Substitutions in a minibinder directed at a LysR family regulator

A lone tyrosine was the only aromatic residue at the binding site on the target, a DNA-binding transcriptional regulator of the LysR family. It lay on a strand beside a helix, among leucines, alanines, threonines and several arginines.

The target sequence was: MPTRHIDLQDHRLRYLHLSHDKGSMRAAAEALGVATSSVSRQIARLEEELDIKLVRPDTHRISLTAAGEAAVDYYVERTRQHAQLVDRLDALRGLQQASTVIAIGEGLLGARAINSLQGFLHAHGAHKAEIISAPSLEVQRRVLADEAHLGVIFAPSATARLTRLYSLTQPLRMIVHRDSRLAARSTVSLEEVARESLVLPGADFRVRELADAACKDQPFAIVPTLTSNSLAVILDFVRSGMGATLLAELPIIDELKSGTFKALAIDCPAMNATDIQIVTRRGRTLDGLSRELATEMARAVRMAASA

The 68-residue starting binder was: GLSIDLEELKGLSDEEVIDAMDDFLAKNSKRLFAEFFDMTPRINDAKDDGGDETALELAERFKRKYLS

Predicted structure:
Amino acid sequence: MPTRHIDLQDHRLRYLHLSHDKGSMRAAAEALGVATSSVSRQIARLEEELDIKLVRPDTHRISLTAAGEAAVDYYVERTRQHAQLVDRLDALRGLQQASTVIAIGEGLLGARAINSLQGFLHAHGAHKAEIISAPSLEVQRRVLADEAHLGVIFAPSATARLTRLYSLTQPLRMIVHRDSRLAARSTVSLEEVARESLVLPGADFRVRELADAACKDQPFAIVPTLTSNSLAVILDFVRSGMGATLLAELPIIDELKSGTFKALAIDCPAMNATDIQIVTRRGRTLDGLSRELATEMARAVRMAASA
Amino acid sequence: GLSIDLEELKGLSDEEVIDAMDDFLAKNSKRLFAEFFDMTPRINDAKDDGGDETALELAERFKRKYLS
Repeated sequence: MPTRHIDLQDHRLRYLHLSHDKGSMRAAAEALGVATSSVSRQIARLEEELDIKLVRPDTHRISLTAAGEAAVDYYVERTRQHAQLVDRLDALRGLQQASTVIAIGEGLLGARAINSLQGFLHAHGAHKAEIISAPSLEVQRRVLADEAHLGVIFAPSATARLTRLYSLTQPLRMIVHRDSRLAARSTVSLEEVARESLVLPGADFRVRELADAACKDQPFAIVPTLTSNSLAVILDFVRSGMGATLLAELPIIDELKSGTFKALAIDCPAMNATDIQIVTRRGRTLDGLSRELATEMARAVRMAASA
Repeated sequence: GLSIDLEELKGLSDEEVIDAMDDFLAKNSKRLFAEFFDMTPRINDAKDDGGDETALELAERFKRKYLS
């Protein structure tokens, strides 16, 4: 496209970018809710408008030419700049109608962390906030969709388009009652975990995904006796002596300190590297007030973990 | 007056240094915790590529800027 006015249609660039990001035009079409032929037509139209090939011919997987890579890089940078403008305009509007939505993974924050956040919000009287509890994947969805400004998530997927503002190492532990035959153990194998009667959250929680992934190449599987998304139900199962669960320590720090529960390390490297993260959507710029809230959330999480 | 002994942080991994600094600052000063929060390379994909600074070097720079 030598000298003509560039009037690029965002959806054509988006289709190219998503095809690359998802690895195929079919996967992009599924994500967009359109026919695969619609994706291919838009990319072909973009190639015609630019008079250059953006994807390599004769491949079953999408592969970008150097020009295709340049177009995707342009789209990513422009989308980032547009998001920055939107964030700045929202911050300016927020001076008149301040409302911040925080999404927190179900059960991740206890009373101490919540009380610290309430104290911050009280001190800033004119600022309103909504706190929403939800499964891990729903928190992620809300943050990515700008339905929540900030999220608190256990072990979010590395492939999510999230910016990590803060991270606290929180290994996934096997949690048992103090009267359990396992209570004197410091470490258990993954196979030993799989043999126990377990209560676990459902598939929308990262704990469940990690358990399933850890067993992918094993001759055994972790199959819970009970599935519940309620931390209260999970802990009651453990208190009653009916079995065990898998949790980070932060939600149950009081029960661990009192000795009601025992936390056993799991001999699985992926479960020892997990964390709780405070996140925002990739590309979102925090204004002064939202930054202060994120900082206070990080401090509250750290203080709760140290109690 | 707030003081940090960085000698105790030598030999720790970057994650351990950040954790120790975060823990200390969270307990002692909301303002300084916020300043350290802003200095740590937490996330922005563009910031991931710029870092040859270790966490100990970051802690030393923080101490010079805010505690000396």

In the starting model, the binder's first helix paired Asp19 and Asp22 with target Arg302. Its second helix laid Phe33 and Phe37 against target Thr295 and Ala298, with Phe37 also reaching Leu165 and the tyrosine, Tyr166. All structures and effects on binding were computed, and none was tested by experiment. Each step modified the parent, meaning the best design up to that point.

1. Phe33Asn replaced a ring on the binder's second helix that lay against target Thr295, Ala298 and Arg299. Predicted affinity was lower, and the parent was kept. The variant could not be placed reliably, but a small amide probably covered this surface less well than the ring.

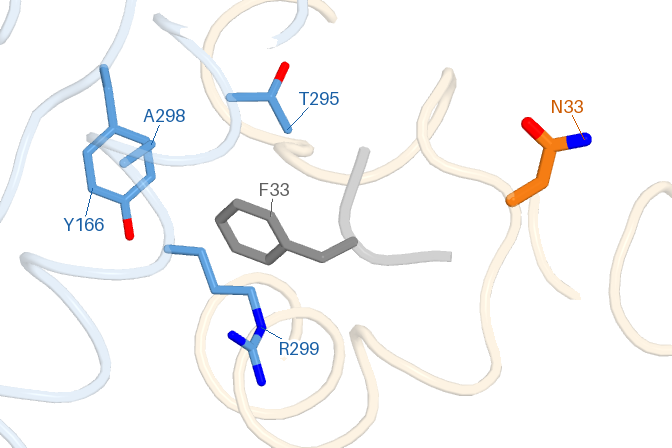
Phe33Asn laid onto the parent's pose near target Tyr166, Thr295, Ala298 and Arg299, with the old side chain gray, the new one orange and target residues blue. Each close-up shows one of several predicted models, with close polar atoms joined by dashes; the text goes by what most predictions agree on, which may be fewer bonds.

2. Asn44Thr altered a second-helix residue that only grazed target Thr163. The variant was predicted to bind more weakly and was dropped. No dependable pose emerged to explain this, although a β-branched threonine may have suited the local backbone poorly.

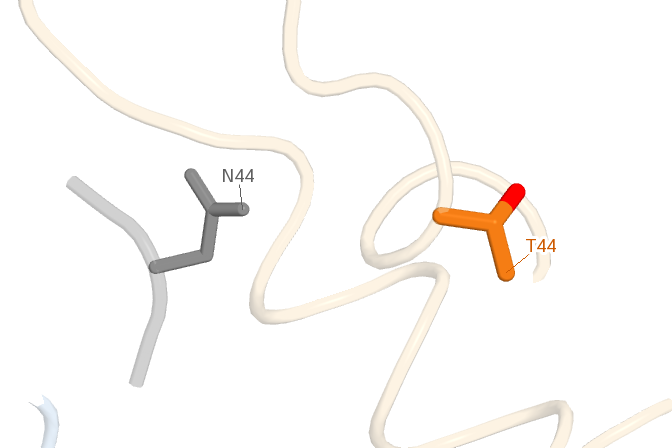
Asn44Thr laid onto the parent's pose, with no target residue close enough to draw.

3. Lys30Leu removed a second-helix positive charge that rested against the similarly charged target Arg299. The result was a predicted loss, so lysine stayed. The binding geometry was uncertain, and relieving the repulsion was apparently not enough to help.

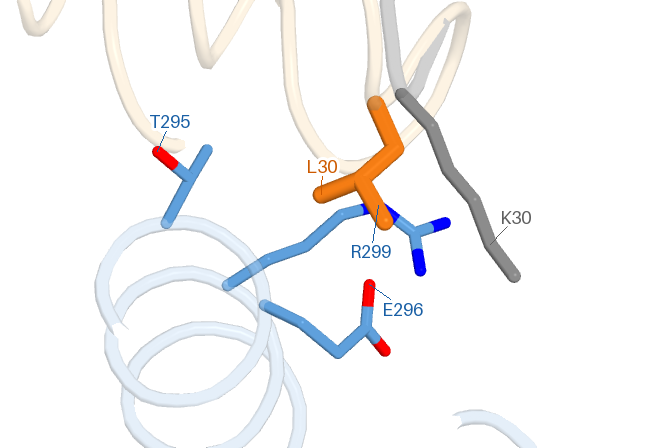
Lys30Leu laid onto the parent's pose beside target Thr295, Glu296 and Arg299.

4. Asp22Phe and Asp38Trp exchanged two binder acids for aromatics. Asp22 had hydrogen-bonded to target Tyr166 and paired with Arg302, while Asp38, on the second helix, had paired with target Arg291. Predicted affinity was far higher, and this design became the parent. Phe22 lay against Tyr166 and Arg302, and Trp38 spanned target Leu165, Leu286, Arg291, Ala294 and Thr295. Binder Asp23 also acquired a salt bridge to Arg302. Burial of nonpolar surface probably outweighed the lost charge pairs, though neither substitution could be credited separately.

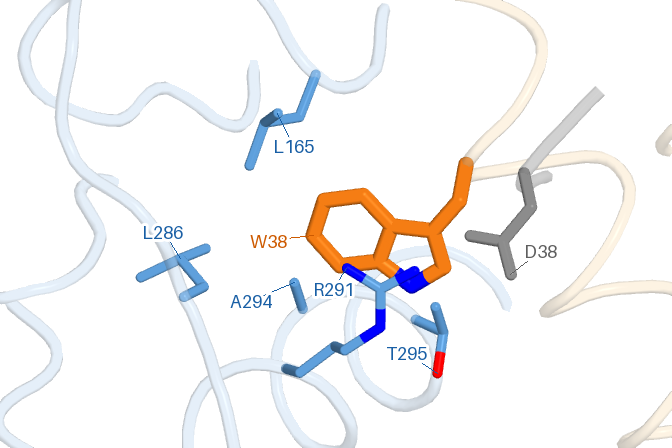
Asp38Trp among target Leu165, Leu286, Arg291, Ala294 and Thr295.

5. Lys30Met and Phe37Met changed the lysine beside target Arg299 and the ring touching target Leu165, Tyr166, Ala294, Thr295 and Ala298. The pair was inferior by the score and was discarded. In a shifted pose, Met30 touched Thr295 and Arg299, while Met37 kept the ring's partners except Tyr166. A flexible chain may have filled this space less well, but the two effects were not separated.

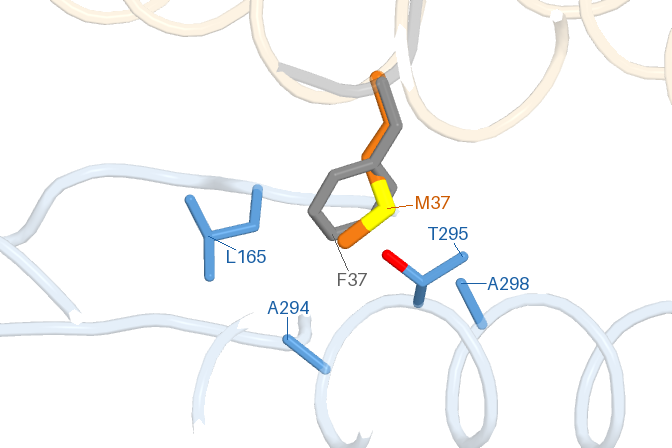
Phe37Met near target Leu165, Ala294, Thr295 and Ala298, with the parent laid onto the new pose.

6. Phe22Tyr added a hydroxyl to the ring against target Tyr166 and Arg302, and Ala34Leu enlarged a second-helix residue resting on target Thr295. A large predicted loss left the parent in place. The model gave no trustworthy arrangement, so crowding at either position remained a conjecture.

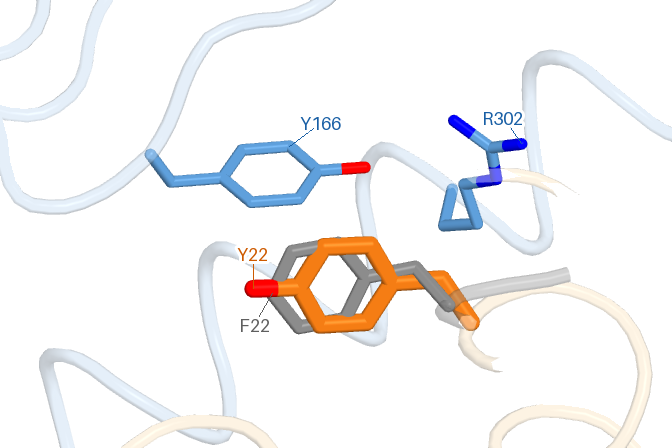
Phe22Tyr beside target Tyr166 and Arg302.

7. Lys30Pro put a rigid residue early in the second helix, where lysine had leaned on target Arg299. The variant was expected to be a weaker binder and was set aside. Proline still touched Arg299, without the like charge, so the contacts did not explain the decline.

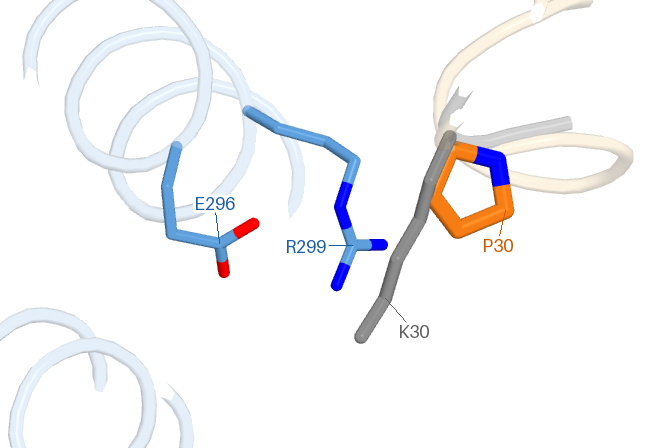
Lys30Pro beside target Glu296 and Arg299.

8. Asp19Ala, Phe22Leu, Lys30Gln and Thr40Val were made together. On the target, Asp19 had paired with Arg302, Phe22 had touched Tyr166 and Arg302, Lys30 had met Arg299, and Thr40 had brushed Leu165. Predicted affinity was far lower, and none was retained. Gln30 hydrogen-bonded to target Glu296, but Ala19 lacked the salt bridge, Leu22 reached only Tyr166, and Val40 made no lasting contact. Binder Ala26 also lost its backbone hydrogen bond to Arg299. A looser hold around Arg302 plausibly contributed.

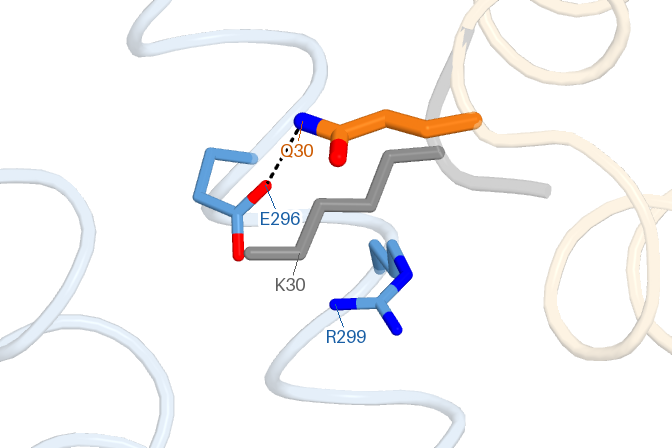
Lys30Gln beside target Glu296 and Arg299.

9. Asp23Ala removed a first-helix acid that formed a salt bridge with target Arg302. The variant was predicted to bind more tightly and became the parent. Ala23 scarcely reached Arg302 and binder Phe22 lost contact with it, while binder Glu15 gained a hydrogen bond to target Thr169. Alanine may have steadied the helix, with the acid dispensable because Asp19 already paired with that arginine.

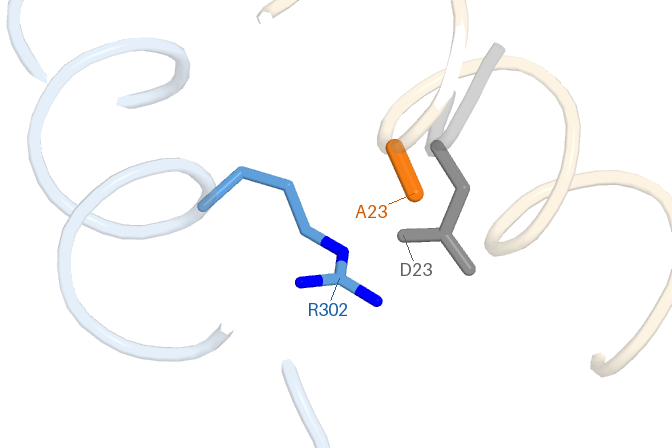
Asp23Ala beside target Arg302.

10. Lys27Pro, Lys30Pro, Ile43Phe and Arg64Glu involved all three binder helices. Lys27 had touched target Met303, Lys30 had adjoined target Arg299, and Ile43 had met target Arg164 through packing and a backbone hydrogen bond; Arg64 had no stable partner on the target. The combination brought a predicted gain and was carried forward. The prolines kept the contacts with Met303 and Arg299, whereas Phe43 and Glu64 made no persistent ones. Binder Phe22 regained target Arg302, and binder Pro41 took over from Arg42 against target Leu165. Since Lys30Pro alone had been unfavorable, the gain presumably arose from the other substitutions or the altered context, perhaps a reshaped junction between the first two helices.

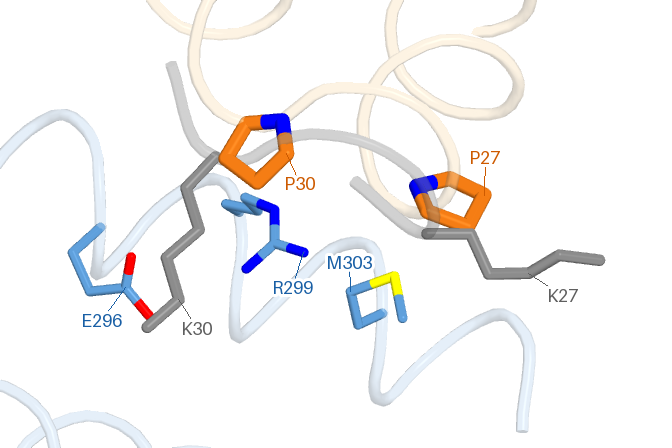
Lys30Pro and Lys27Pro near target Glu296, Arg299 and Met303.

11. Glu8Ala changed a binder loop residue with no regular contact with the target. Predicted affinity was lower, so glutamate remained. Alanine made no such contact either, and the interface offered no explanation.

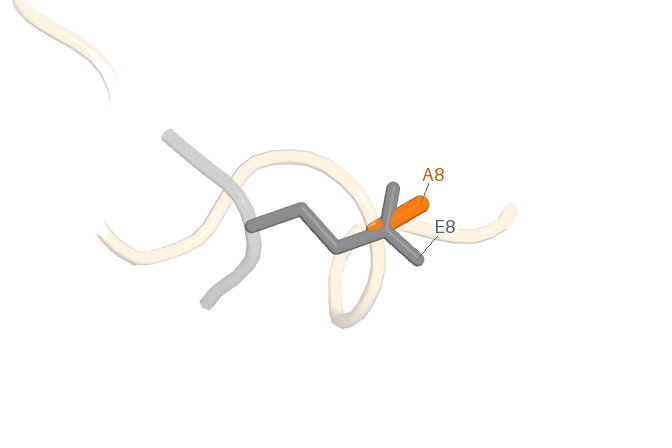
Glu8Ala, with no target residue near enough to be shown.

12. Phe22Gln, Phe33Met, Phe37Leu and Pro41Gln altered much of the binder's nonpolar face. The three rings had together covered target Leu165, Tyr166 and the helix from Ala294 to Arg302, and Pro41 had touched Leu165. This design was expected to be a far weaker binder and was rejected. Its position on the target was unresolved; loss of aromatic packing was a likely cause, though no single substitution could be blamed.

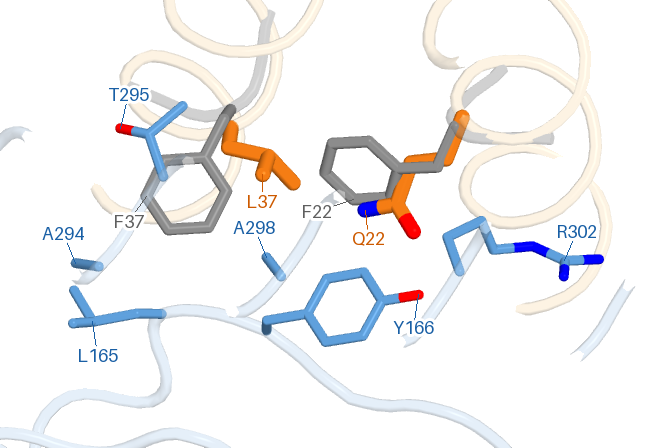
Phe37Leu and Phe22Gln laid onto the parent's pose near target Leu165, Tyr166, Ala294, Thr295, Ala298 and Arg302.

13. Pro41Ala replaced a proline within the second helix that rested on target Leu165. The variant was superior by the score and became the parent. Alanine touched the same leucine, so the contacts did not account for the difference. Restoring a backbone amide hydrogen may have made the helix more regular.

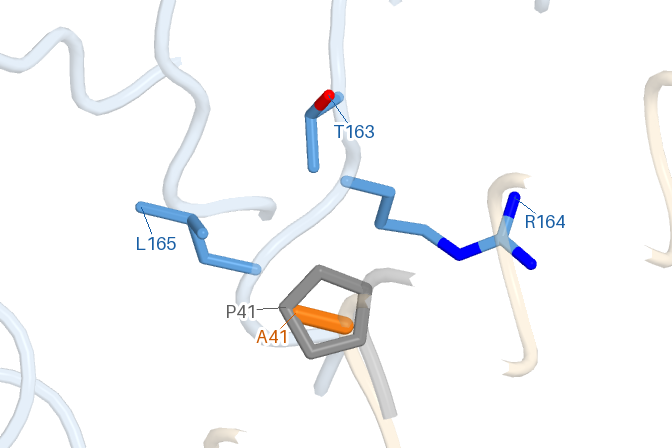
Pro41Ala near target Thr163, Arg164 and Leu165, with the parent laid onto the new pose.

14. Ala23Asp, Ala34His, Asn44Ala and Asp45Tyr were combined. Ala23 had grazed target Arg302, and Ala34 had sat on target Thr295. By now Asn44 hydrogen-bonded to target Arg164, while Asp45 hydrogen-bonded to target Thr163 and paired with Arg282. The predicted loss was large, and the parent stood. In the displaced pose, Asp23 paired with Arg302 and His34 hydrogen-bonded to target Thr295 and Glu296, but Ala44 and Tyr45 disengaged, and binder Asp49 lost its salt bridge to Arg282. The new bonds probably could not compensate for that polar network.

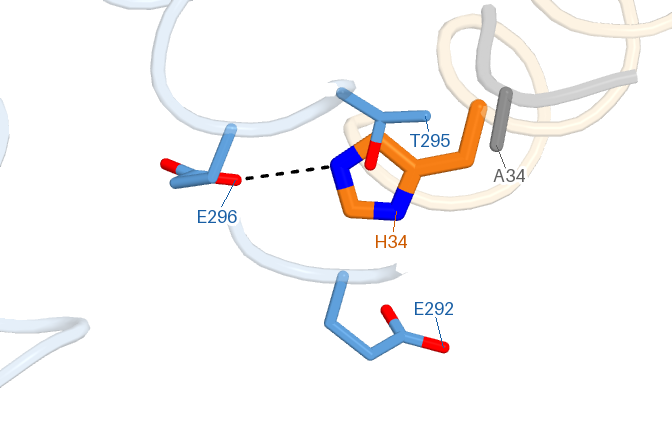
Ala34His near target Glu292, Thr295 and Glu296.

15. Ala23Ser, Ala26Trp and Pro27His changed the first helix, accompanied by Asp45Glu in the second. On the target, Ala23 had skimmed Arg302, Ala26 had touched Arg302 and Met303 and made a backbone hydrogen bond to Arg299, Pro27 had met Met303, and Asp45 had engaged Thr163 and Arg282. The variant was predicted to bind far more weakly and was not kept. The binder moved, with Ser23 hydrogen-bonding to Arg302, Trp26 packing without the backbone bond, and His27 losing contact. Glu45 kept both neighbors but not the salt bridge. Bulk at position 26 and the lost charge pair may both have mattered.

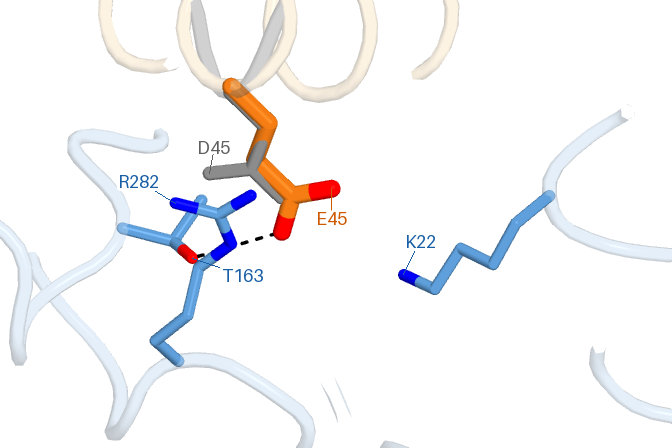
Asp45Glu near target Lys22, Thr163 and Arg282, with the parent laid onto the new pose.

16. Ala26Leu enlarged the alanine that lay against target Arg302 and Met303 and bonded through its backbone to Arg299. Predicted affinity was lower, and alanine was retained. Leucine touched all three residues, but the pose shifted, the hydrogen bond disappeared and binder Pro27 left Met303. As with tryptophan, a larger side chain seemed to prevent close approach of the backbone.

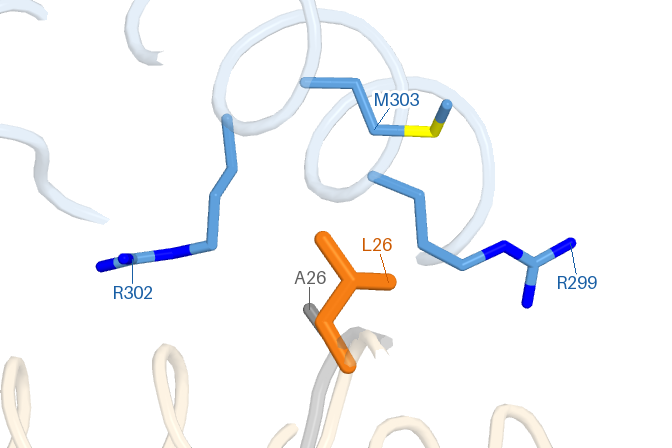
Ala26Leu near target Arg299, Arg302 and Met303, with the parent laid onto the new pose.

The best design came from step 13 and carried Asp22Phe, Asp23Ala, Lys27Pro, Lys30Pro, Asp38Trp, Pro41Ala, Ile43Phe and Arg64Glu. Its interface was modeled with confidence, and its predicted affinity was far higher than that of the starting binder.

Its sequence was: GLSIDLEELKGLSDEEVIDAMFAFLAPNSPRLFAEFFWMTARFNDAKDDGGDETALELAERFKEKYLS

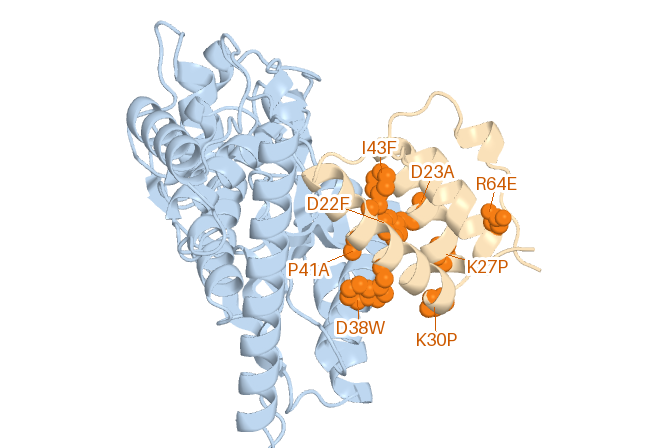
The final complex, with the target pale blue, the binder pale orange and side chains that differ from the start as orange spheres.

Overall, the predictions favored an aromatic binder face: Phe22 against target Tyr166 and Arg302, Phe33 on target Ala298 and Arg299, and Phe37 and Trp38 bridging target Leu165 and the helix around Ala294 and Thr295. They preferred alanine at binder positions 23, 26 and 41, and possibly at 34, which was only varied in combination. Polar contacts flanked this core in the favored design, with binder Asp19 at Arg302, Asn44 at Arg164, and Asp45 and Asp49 at Arg282. Prolines at binder positions 27 and 30 were favored only as part of a combination. The predictions argued against replacing Lys30 alone, adding bulk at position 26, stripping the polar groups at 44 and 45, and trading the core rings for smaller or more polar side chains.